Scientist: The target is the phage head-tail joining protein from Pseudovibrio: MTPETKKHFEKVAKAADARWAEAVELKFLKDGRQDQSRGNTTIQAILRVGNVRNTNLSGGDALKWRGRVNSAKTQLHIAKSLYTGPEIKKGDTIRAITRDGKPWFDVLHASYRDEIRIVLELGEA

The starting minibinder is: SLSEKEVIALAQRNADDPAAVVRILARGLGDKPSDVANLLDALLYDLLTRQERKDLLEIIVQIFFNN

Predicted starting complex, target first:
């Protein structure tokens, strides 16, 4: 990706965040306890909660849902250009503080491979 | 060459076909198809509703044409 193309893509990600991101709390853990070297923080990120399997019980087209791995998973997408916090790791938690019940999610995997996003795969806490 | 509005309309018409969207945006914006595909993946395109896809496509094209 050229530097110019990357700048455009970062602007797109910023515009998408302005439209779909929500406030989430990050809680950094080490051995199941607060990691004293990484301070908890609140960020703006896009949260998509995957619950496709429950909708198949209502008689939807199961073939449309079987091939969509991302629709079966809960993910948090964080803009790399805006995130200044510490490295996020498996075992950390996030809290969806704008949603009913303010549910907690465990970080199952943190991917830094993408050039413009940090992608967290989440499980129910 | 296609105008901003023509690229938006063509991409939005094909919003349910990510491969077509990749081709349309790569051609209309002058980017590599692989870079466009990576952008859509990073923005969770496959999980968006049709209206969210259309809104995102408009944002993408506007940024490239007006920047």
């Amino acid at each position: 990706m050229t530097p110019e193309t990357k700048k455009h893509f970062e602007k797109v990600a910023k515009a998408a965040d302005a439209r779909w991101a929500e406030a989430v709390e990050l809680k950094f853990l080490k051995d199941g306890r607060q990691d004293q070297s990484r301070g908890n923080t609140t960020i703006q990120a896009i949260l998509r909660v995957g619950n496709v399997r429950n909708t198949n019980l209502s008689g939807g087209d199961a073939l449309k849902w079987r091939g969509r791995v991302n629709s079966a998973k809960t993910q948090l997408h964080i803009a790399k250009s805006l995130y200044t916090g510490p490295e996020i790791k498996k075992g950390d938690t996030i809290r969806a503080i704008t949603r009913d019940g303010k549910p907690w999610f465990d970080v199952l995997h943190a991917s830094y491979r993408d050039e413009i996003r940090i992608v967290l795969e989440l499980g129910e806490a | 060459s296609l105008s901003e509005k023509e690229v938006i309309a063509l991409a939005q018409r094909n919003a349910d076909d990510p491969a077509a969207v990749v081709r349309i945006l790569a051609r209309g914006l002058g980017d590599k198809p692989s870079d466009v595909a990576n952008l859509l993946d990073a923005l969770l395109y496959d999980l968006l509703t049709r209206q969210e896809r259309k809104d995102l496509l408009e944002i993408i094209v506007q940024i490239f044409f007006n920047n």

Colleague: Every structure and every effect on binding here is computed, not measured.

Scientist: Would E52Y, in the binder's fourth helix, likely compromise its hold on the target?

Colleague: Yes, the predicted hold weakens. Binder Glu52 lies against the target's Trp20 and forms a salt bridge with its Arg48. With tyrosine, the binder cannot be placed reliably, perhaps because a neutral ring cannot replace that charge pairing. The starting design remains the running best.

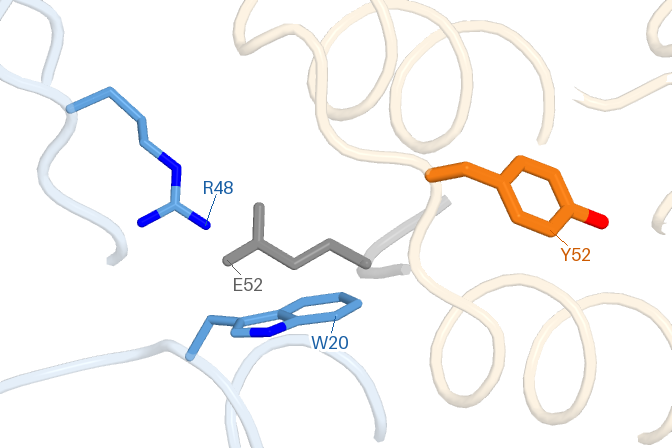
E52Y is overlaid on the earlier pose beside target Trp20 and Arg48, with the old side chain gray, the new one orange and target residues blue. Dashes in these pictures mark polar contacts in a single prediction; the text goes by what most predictions agree on, which may be fewer bonds.

Scientist: Weaker or stronger: the binder with D31L in a loop and L39F in helix 3?

Colleague: Stronger, by prediction, and this mutant becomes the running best. Binder Phe39 keeps the leucine's contacts with target Phe9 and Val12 and also reaches Ile116. Binder Leu31 gives up the aspartate's hydrogen bond to target Thr5 and only grazes the surface. Elsewhere, binder Ile59 gains contact with target Val12 and Phe64 with Thr5, while binder Asp35 leaves target Phe9 and Ala42 loses its backbone hydrogen bond to target Arg117. The ring may fill the hydrophobic patch better, but neither substitution can be credited alone.

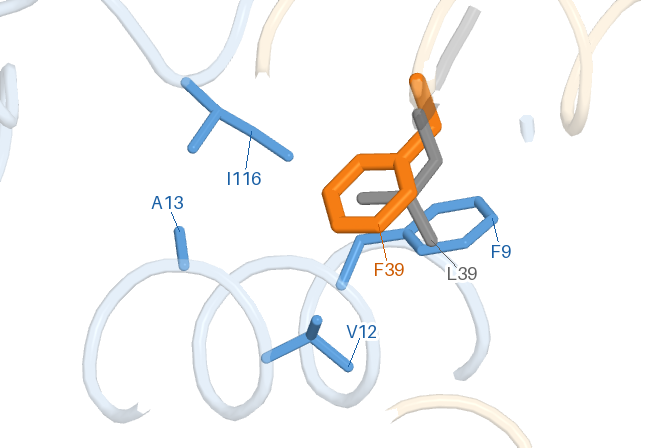
L39F is shown with target Phe9, Val12, Ala13 and Ile116.

Scientist: Which direction does the affinity move with I63V, in helix 4?

Colleague: Nowhere much, in the prediction. Valine meets the same target residues as isoleucine, His8, Lys11 and Val12, so a slightly smaller branched side chain seems sufficient. The running best keeps Ile63.

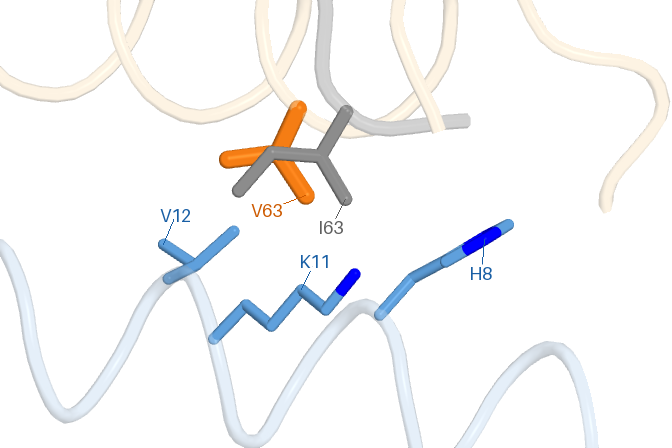
I63V is shown with target His8, Lys11 and Val12.

Scientist: Would N38R and A42N, both in helix 3, likely loosen the hold?

Colleague: Unlikely; the modelled hold stays about the same. Binder Arg38 only brushes target Asp114, as the asparagine does, along with Met1. Binder Asn42 keeps the backbone hydrogen bond to target His77 and adds a hydrogen bond to Asp114. That bond may merely repay the cost of taking polar groups out of water. Neither substitution is kept.

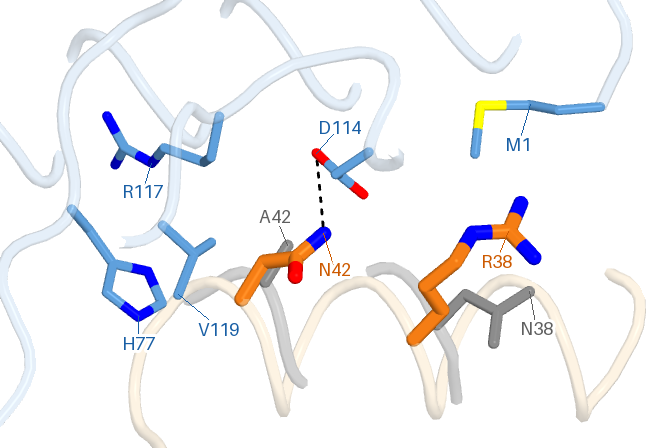
A42N and N38R are shown with target Met1, His77, Asp114, Arg117 and Val119.

Scientist: Is the binder weaker or stronger with D35L in helix 3 and I63L in helix 4?

Colleague: It is predicted to be weaker, so both are dropped. In the running best, Asp35 rests against target Met1, and Ile63 against target His8, Lys11 and Val12. The mutant has no dependable bound arrangement to compare. Leucine's different branching might fit poorly at 63, or the change at 35 might be responsible.

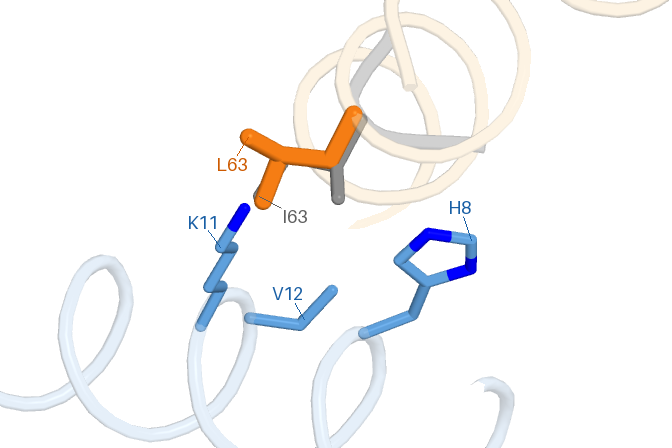
I63L is shown with target His8, Lys11 and Val12.

Scientist: Where does the affinity go with P18V, in helix 2?

Colleague: It is expected to stay put. Neither proline nor valine makes lasting contact with the target, which probably explains the indifference. The binder keeps Pro18.

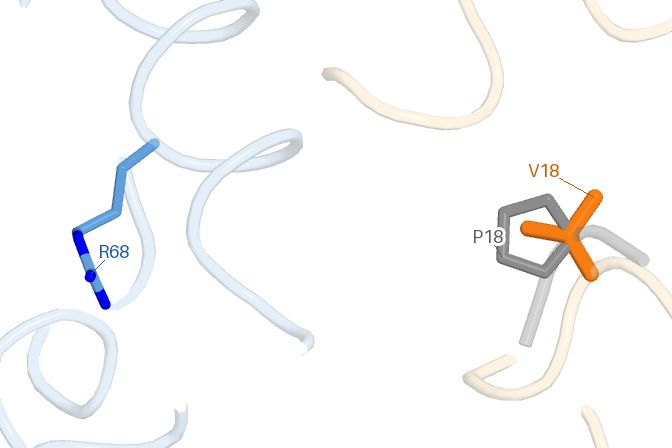
P18V is shown with target Arg68.

Scientist: Would the loop substitution D16E likely compromise the hold?

Colleague: Unlikely; the computed hold is much the same. The side chain lengthens and keeps its negative charge, and neither version steadily engages the target. The running best is unchanged.

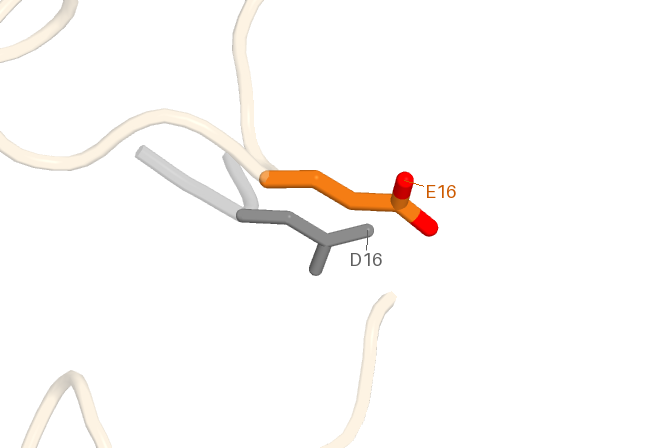
D16E is shown with no target residue near enough to draw.

Scientist: Weaker or stronger with D35V in helix 3 and I59Q in helix 4?

Colleague: Weaker, the prediction says, and neither is carried forward. Binder Ile59 sits against target Val12 and Arg19, whereas glutamine only skims Ala15 and Arg19. Binder position 35 trades target Met1 for Phe9. The binder also shifts, and its Glu52 loses the salt bridge to target Arg48 while gaining a hydrogen bond to Trp20. Losing both hydrophobic contact and a charge pair is a plausible cause, though the substitutions are not separated.

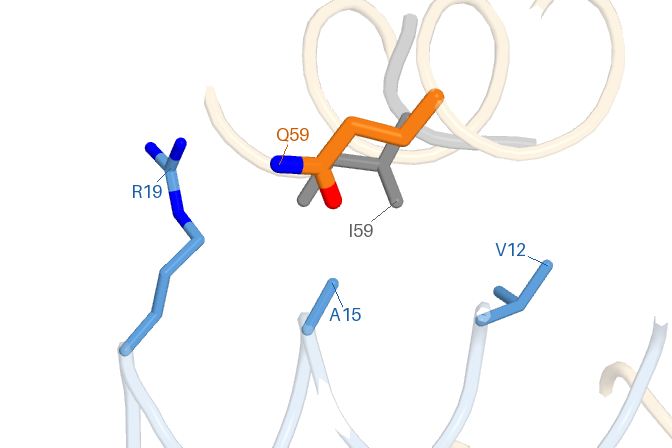
I59Q is shown with target Val12, Ala15 and Arg19.

Scientist: Which way does L56I, in helix 4, move the affinity?

Colleague: The predicted affinity stays roughly level. Binder Leu56 touches target Trp20, and isoleucine adds Val12 and Ala16. However, the pose shifts and binder Ile59 loses target Val12, so gains and losses may cancel. Leu56 stays.

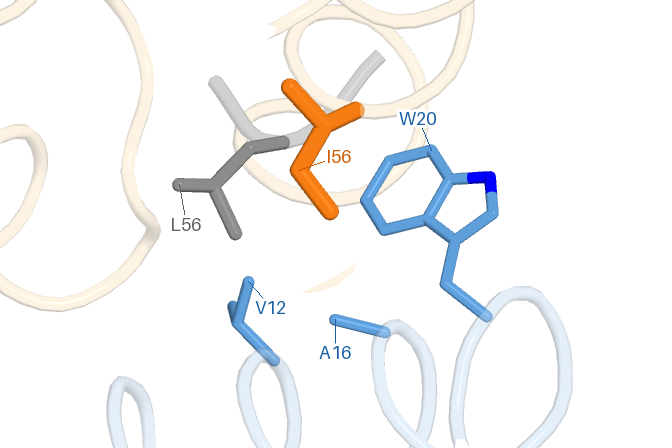
L56I is shown with target Val12, Ala16 and Trp20.

Scientist: Is L43E, in helix 3, likely to compromise the hold?

Colleague: Unlikely; the hold is predicted to tighten greatly, making this the running best. Binder Leu43 contacts target Ala13, while glutamate lies along target Arg117 and forms a salt bridge with it. Binder Ala42 also gains contact with target Asp114. The likely lesson is that a position within reach of an arginine can gain more from an opposite charge than from a modest hydrophobic contact.

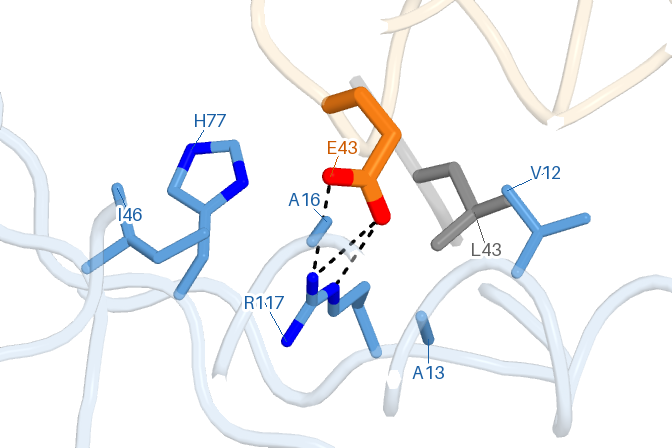
L43E is shown with target Ala13, Arg117 and nearby residues.

Scientist: Weaker or stronger: the binder with L31I in the loop?

Colleague: Neither, as modelled. In the current running best, Leu31 leans on target Thr5, and isoleucine leans on Phe9 instead. This looks like an even exchange between similar side chains, and Leu31 is retained.

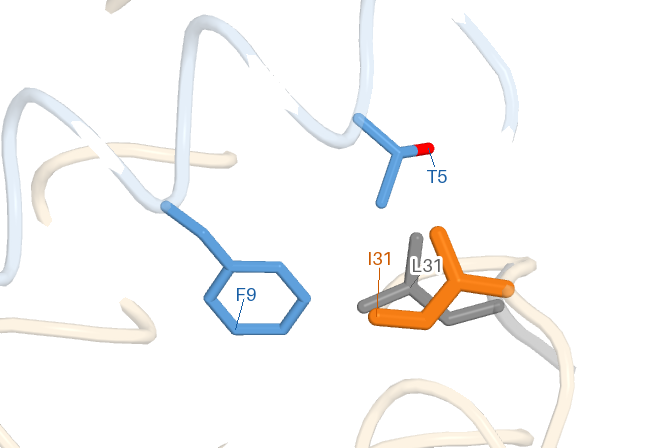
L31I is shown with target Thr5 and Phe9.

Scientist: Which direction does the affinity take with V22Y in helix 2 and I59Y in helix 4?

Colleague: Steeply downward, by prediction, so both are discarded. Binder Val22 has no stable target contact, while Ile59 nestles among target Val12, Arg19 and Trp20. The mutant's position on the target is uncertain. A bulky tyrosine could crowd the interface at 59 or disturb the binder's own fold at 22.

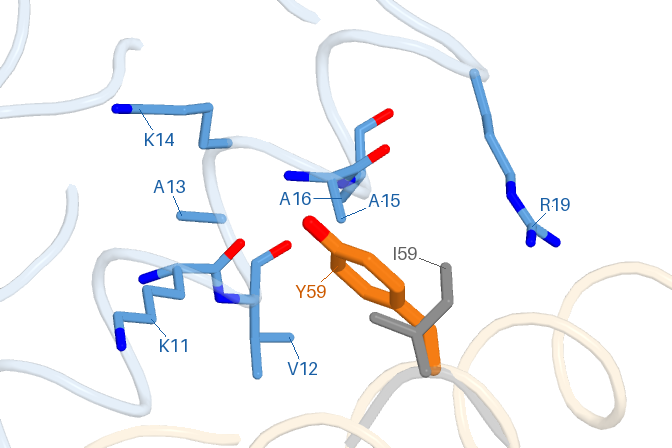
I59Y is overlaid on the earlier pose, with target residues including Val12, Ala15, Ala16 and Arg19.

Scientist: Would F39M in helix 3, with L44R in the following loop, likely compromise the hold?

Colleague: Yes, the predicted hold suffers badly, and neither is kept. Binder Phe39 covers target Phe9, Val12 and Ile116, and binder Leu44 meets target Arg48, Gln75 and His77. No trustworthy pose emerges for the mutant. Methionine may fill the ring's space poorly, and the new arginine may be repelled by target Arg48; either or both could matter.

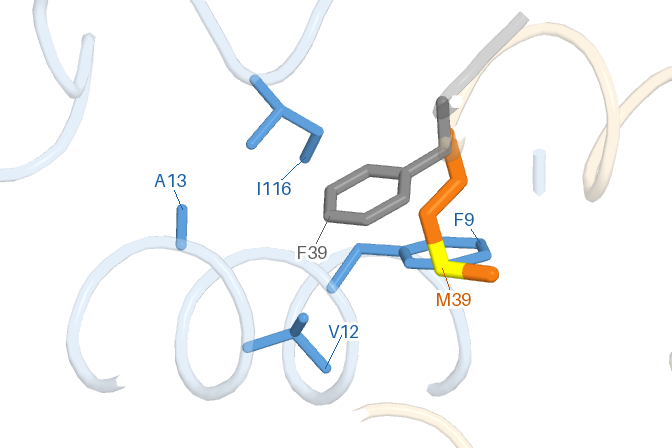
F39M is overlaid on the earlier pose, with target Phe9, Val12, Ala13 and Ile116.

Scientist: Weaker or stronger with L44G alone?

Colleague: Stronger in the prediction, and it becomes the running best. Glycine gives up the leucine's contact with target Arg48 and scarcely reaches Gln75 and His77, but binder Leu48 now settles against that arginine. Removing the side chain, or allowing more backbone freedom, may let the loop seat better.

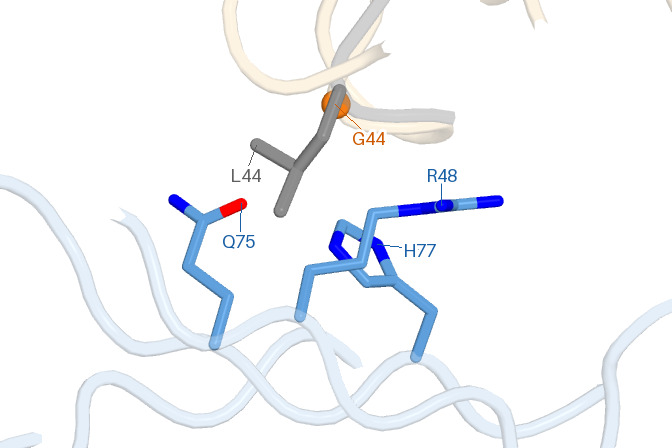
L44G is shown with target Arg48, Gln75 and His77.

Scientist: Where does the affinity move with L31S in the loop and L56A in helix 4?

Colleague: The computed affinity falls sharply, so both leucines stay. Binder position 31 is only in glancing contact either way, and Ala56 still touches target Trp20. Elsewhere, binder Leu47, Glu52 and Phe64 lose their packing against target Arg48, Trp20 and Thr5, respectively, although binder Glu43 gains packing against target Arg117. The leucines' bulk may support neighbouring contacts, but their shares cannot be told apart.

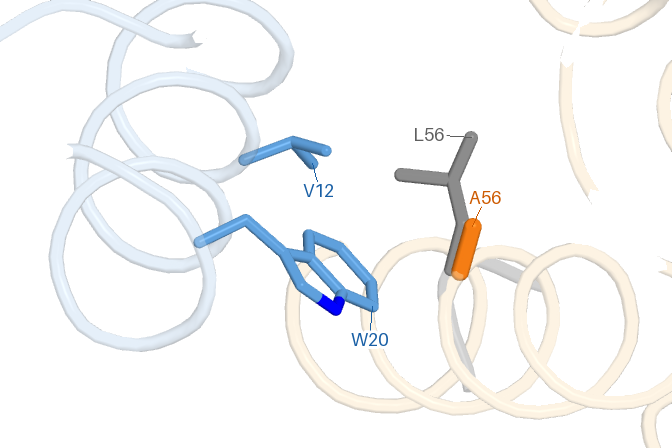
L56A is shown with target Val12 and Trp20.

Scientist: Would D35A, in helix 3, likely weaken the hold?

Colleague: Unlikely; it is expected to stay about the same, and the binder keeps Asp35. Alanine loses target Met1 and just grazes Phe9, while binder Glu43 gains packing against target Arg117. The aspartate thus seems dispensable. That casts suspicion on I63L and I59Q in the earlier pairs, though leucine or valine at 35 need not behave like alanine.

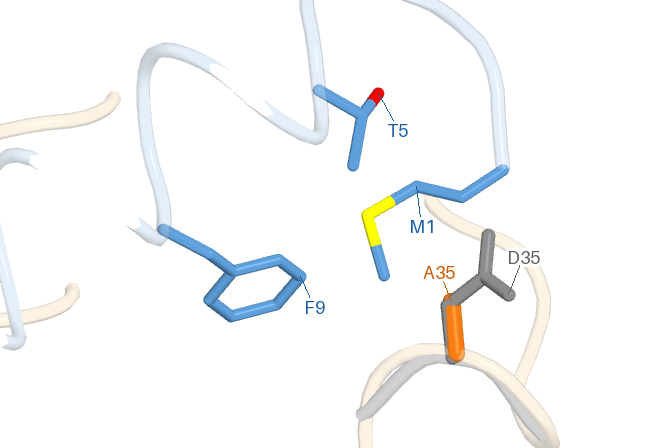
D35A is shown with target Met1, Thr5 and Phe9.

Scientist: Which design is best overall?

Colleague: The one carrying D31L, L39F, L43E and L44G. It is predicted to bind far better than the start, with a confidently modelled interface: SLSEKEVIALAQRNADDPAAVVRILARGLGLKPSDVANFLDAEGYDLLTRQERKDLLEIIVQIFFNN

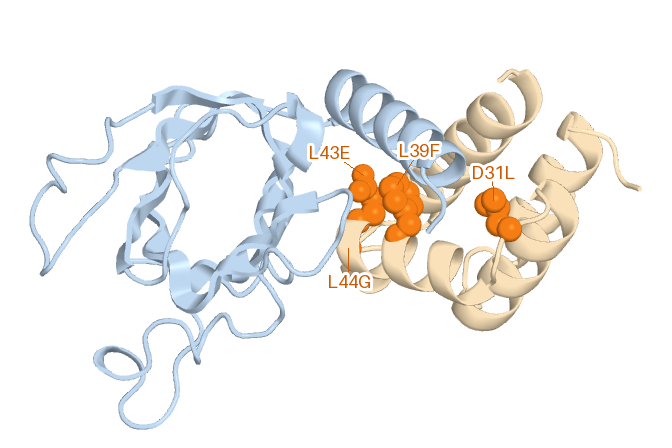
The final complex is shown with the target pale blue, the binder pale orange and the side chains that differ from the start as orange spheres.

Scientist: So what does this target want from a binder?

Colleague: The predictions favor a hydrophobic face bordered by acidic side chains. Binder Phe39 covers target Phe9, Val12 and Ile116, while binder Leu56, Ile59, Ile60, Ile63 and Phe64 line the helical surface running from target Thr5 to Trp20. Binder Glu43, Glu52 and Asp55 pair with target Arg117, Arg48 and Arg19, respectively, and single substitutions support the glutamates at 43 and 52. Glycine is favored at binder position 44, with Leu47 and Leu48 against target Arg48. Hydrogen bonds join the binder's Ala42 backbone to target His77 and its Asn67 to target Lys11.

Modest changes such as L31I, D35A, L56I and I63V appear tolerated. The predictions disfavor tyrosine at binder position 52. With less certainty, because these come in pairs, they also argue against glutamine or tyrosine at 59, leucine at 63, methionine at 39, arginine at 44, and shrinking the leucines at 31 and 56.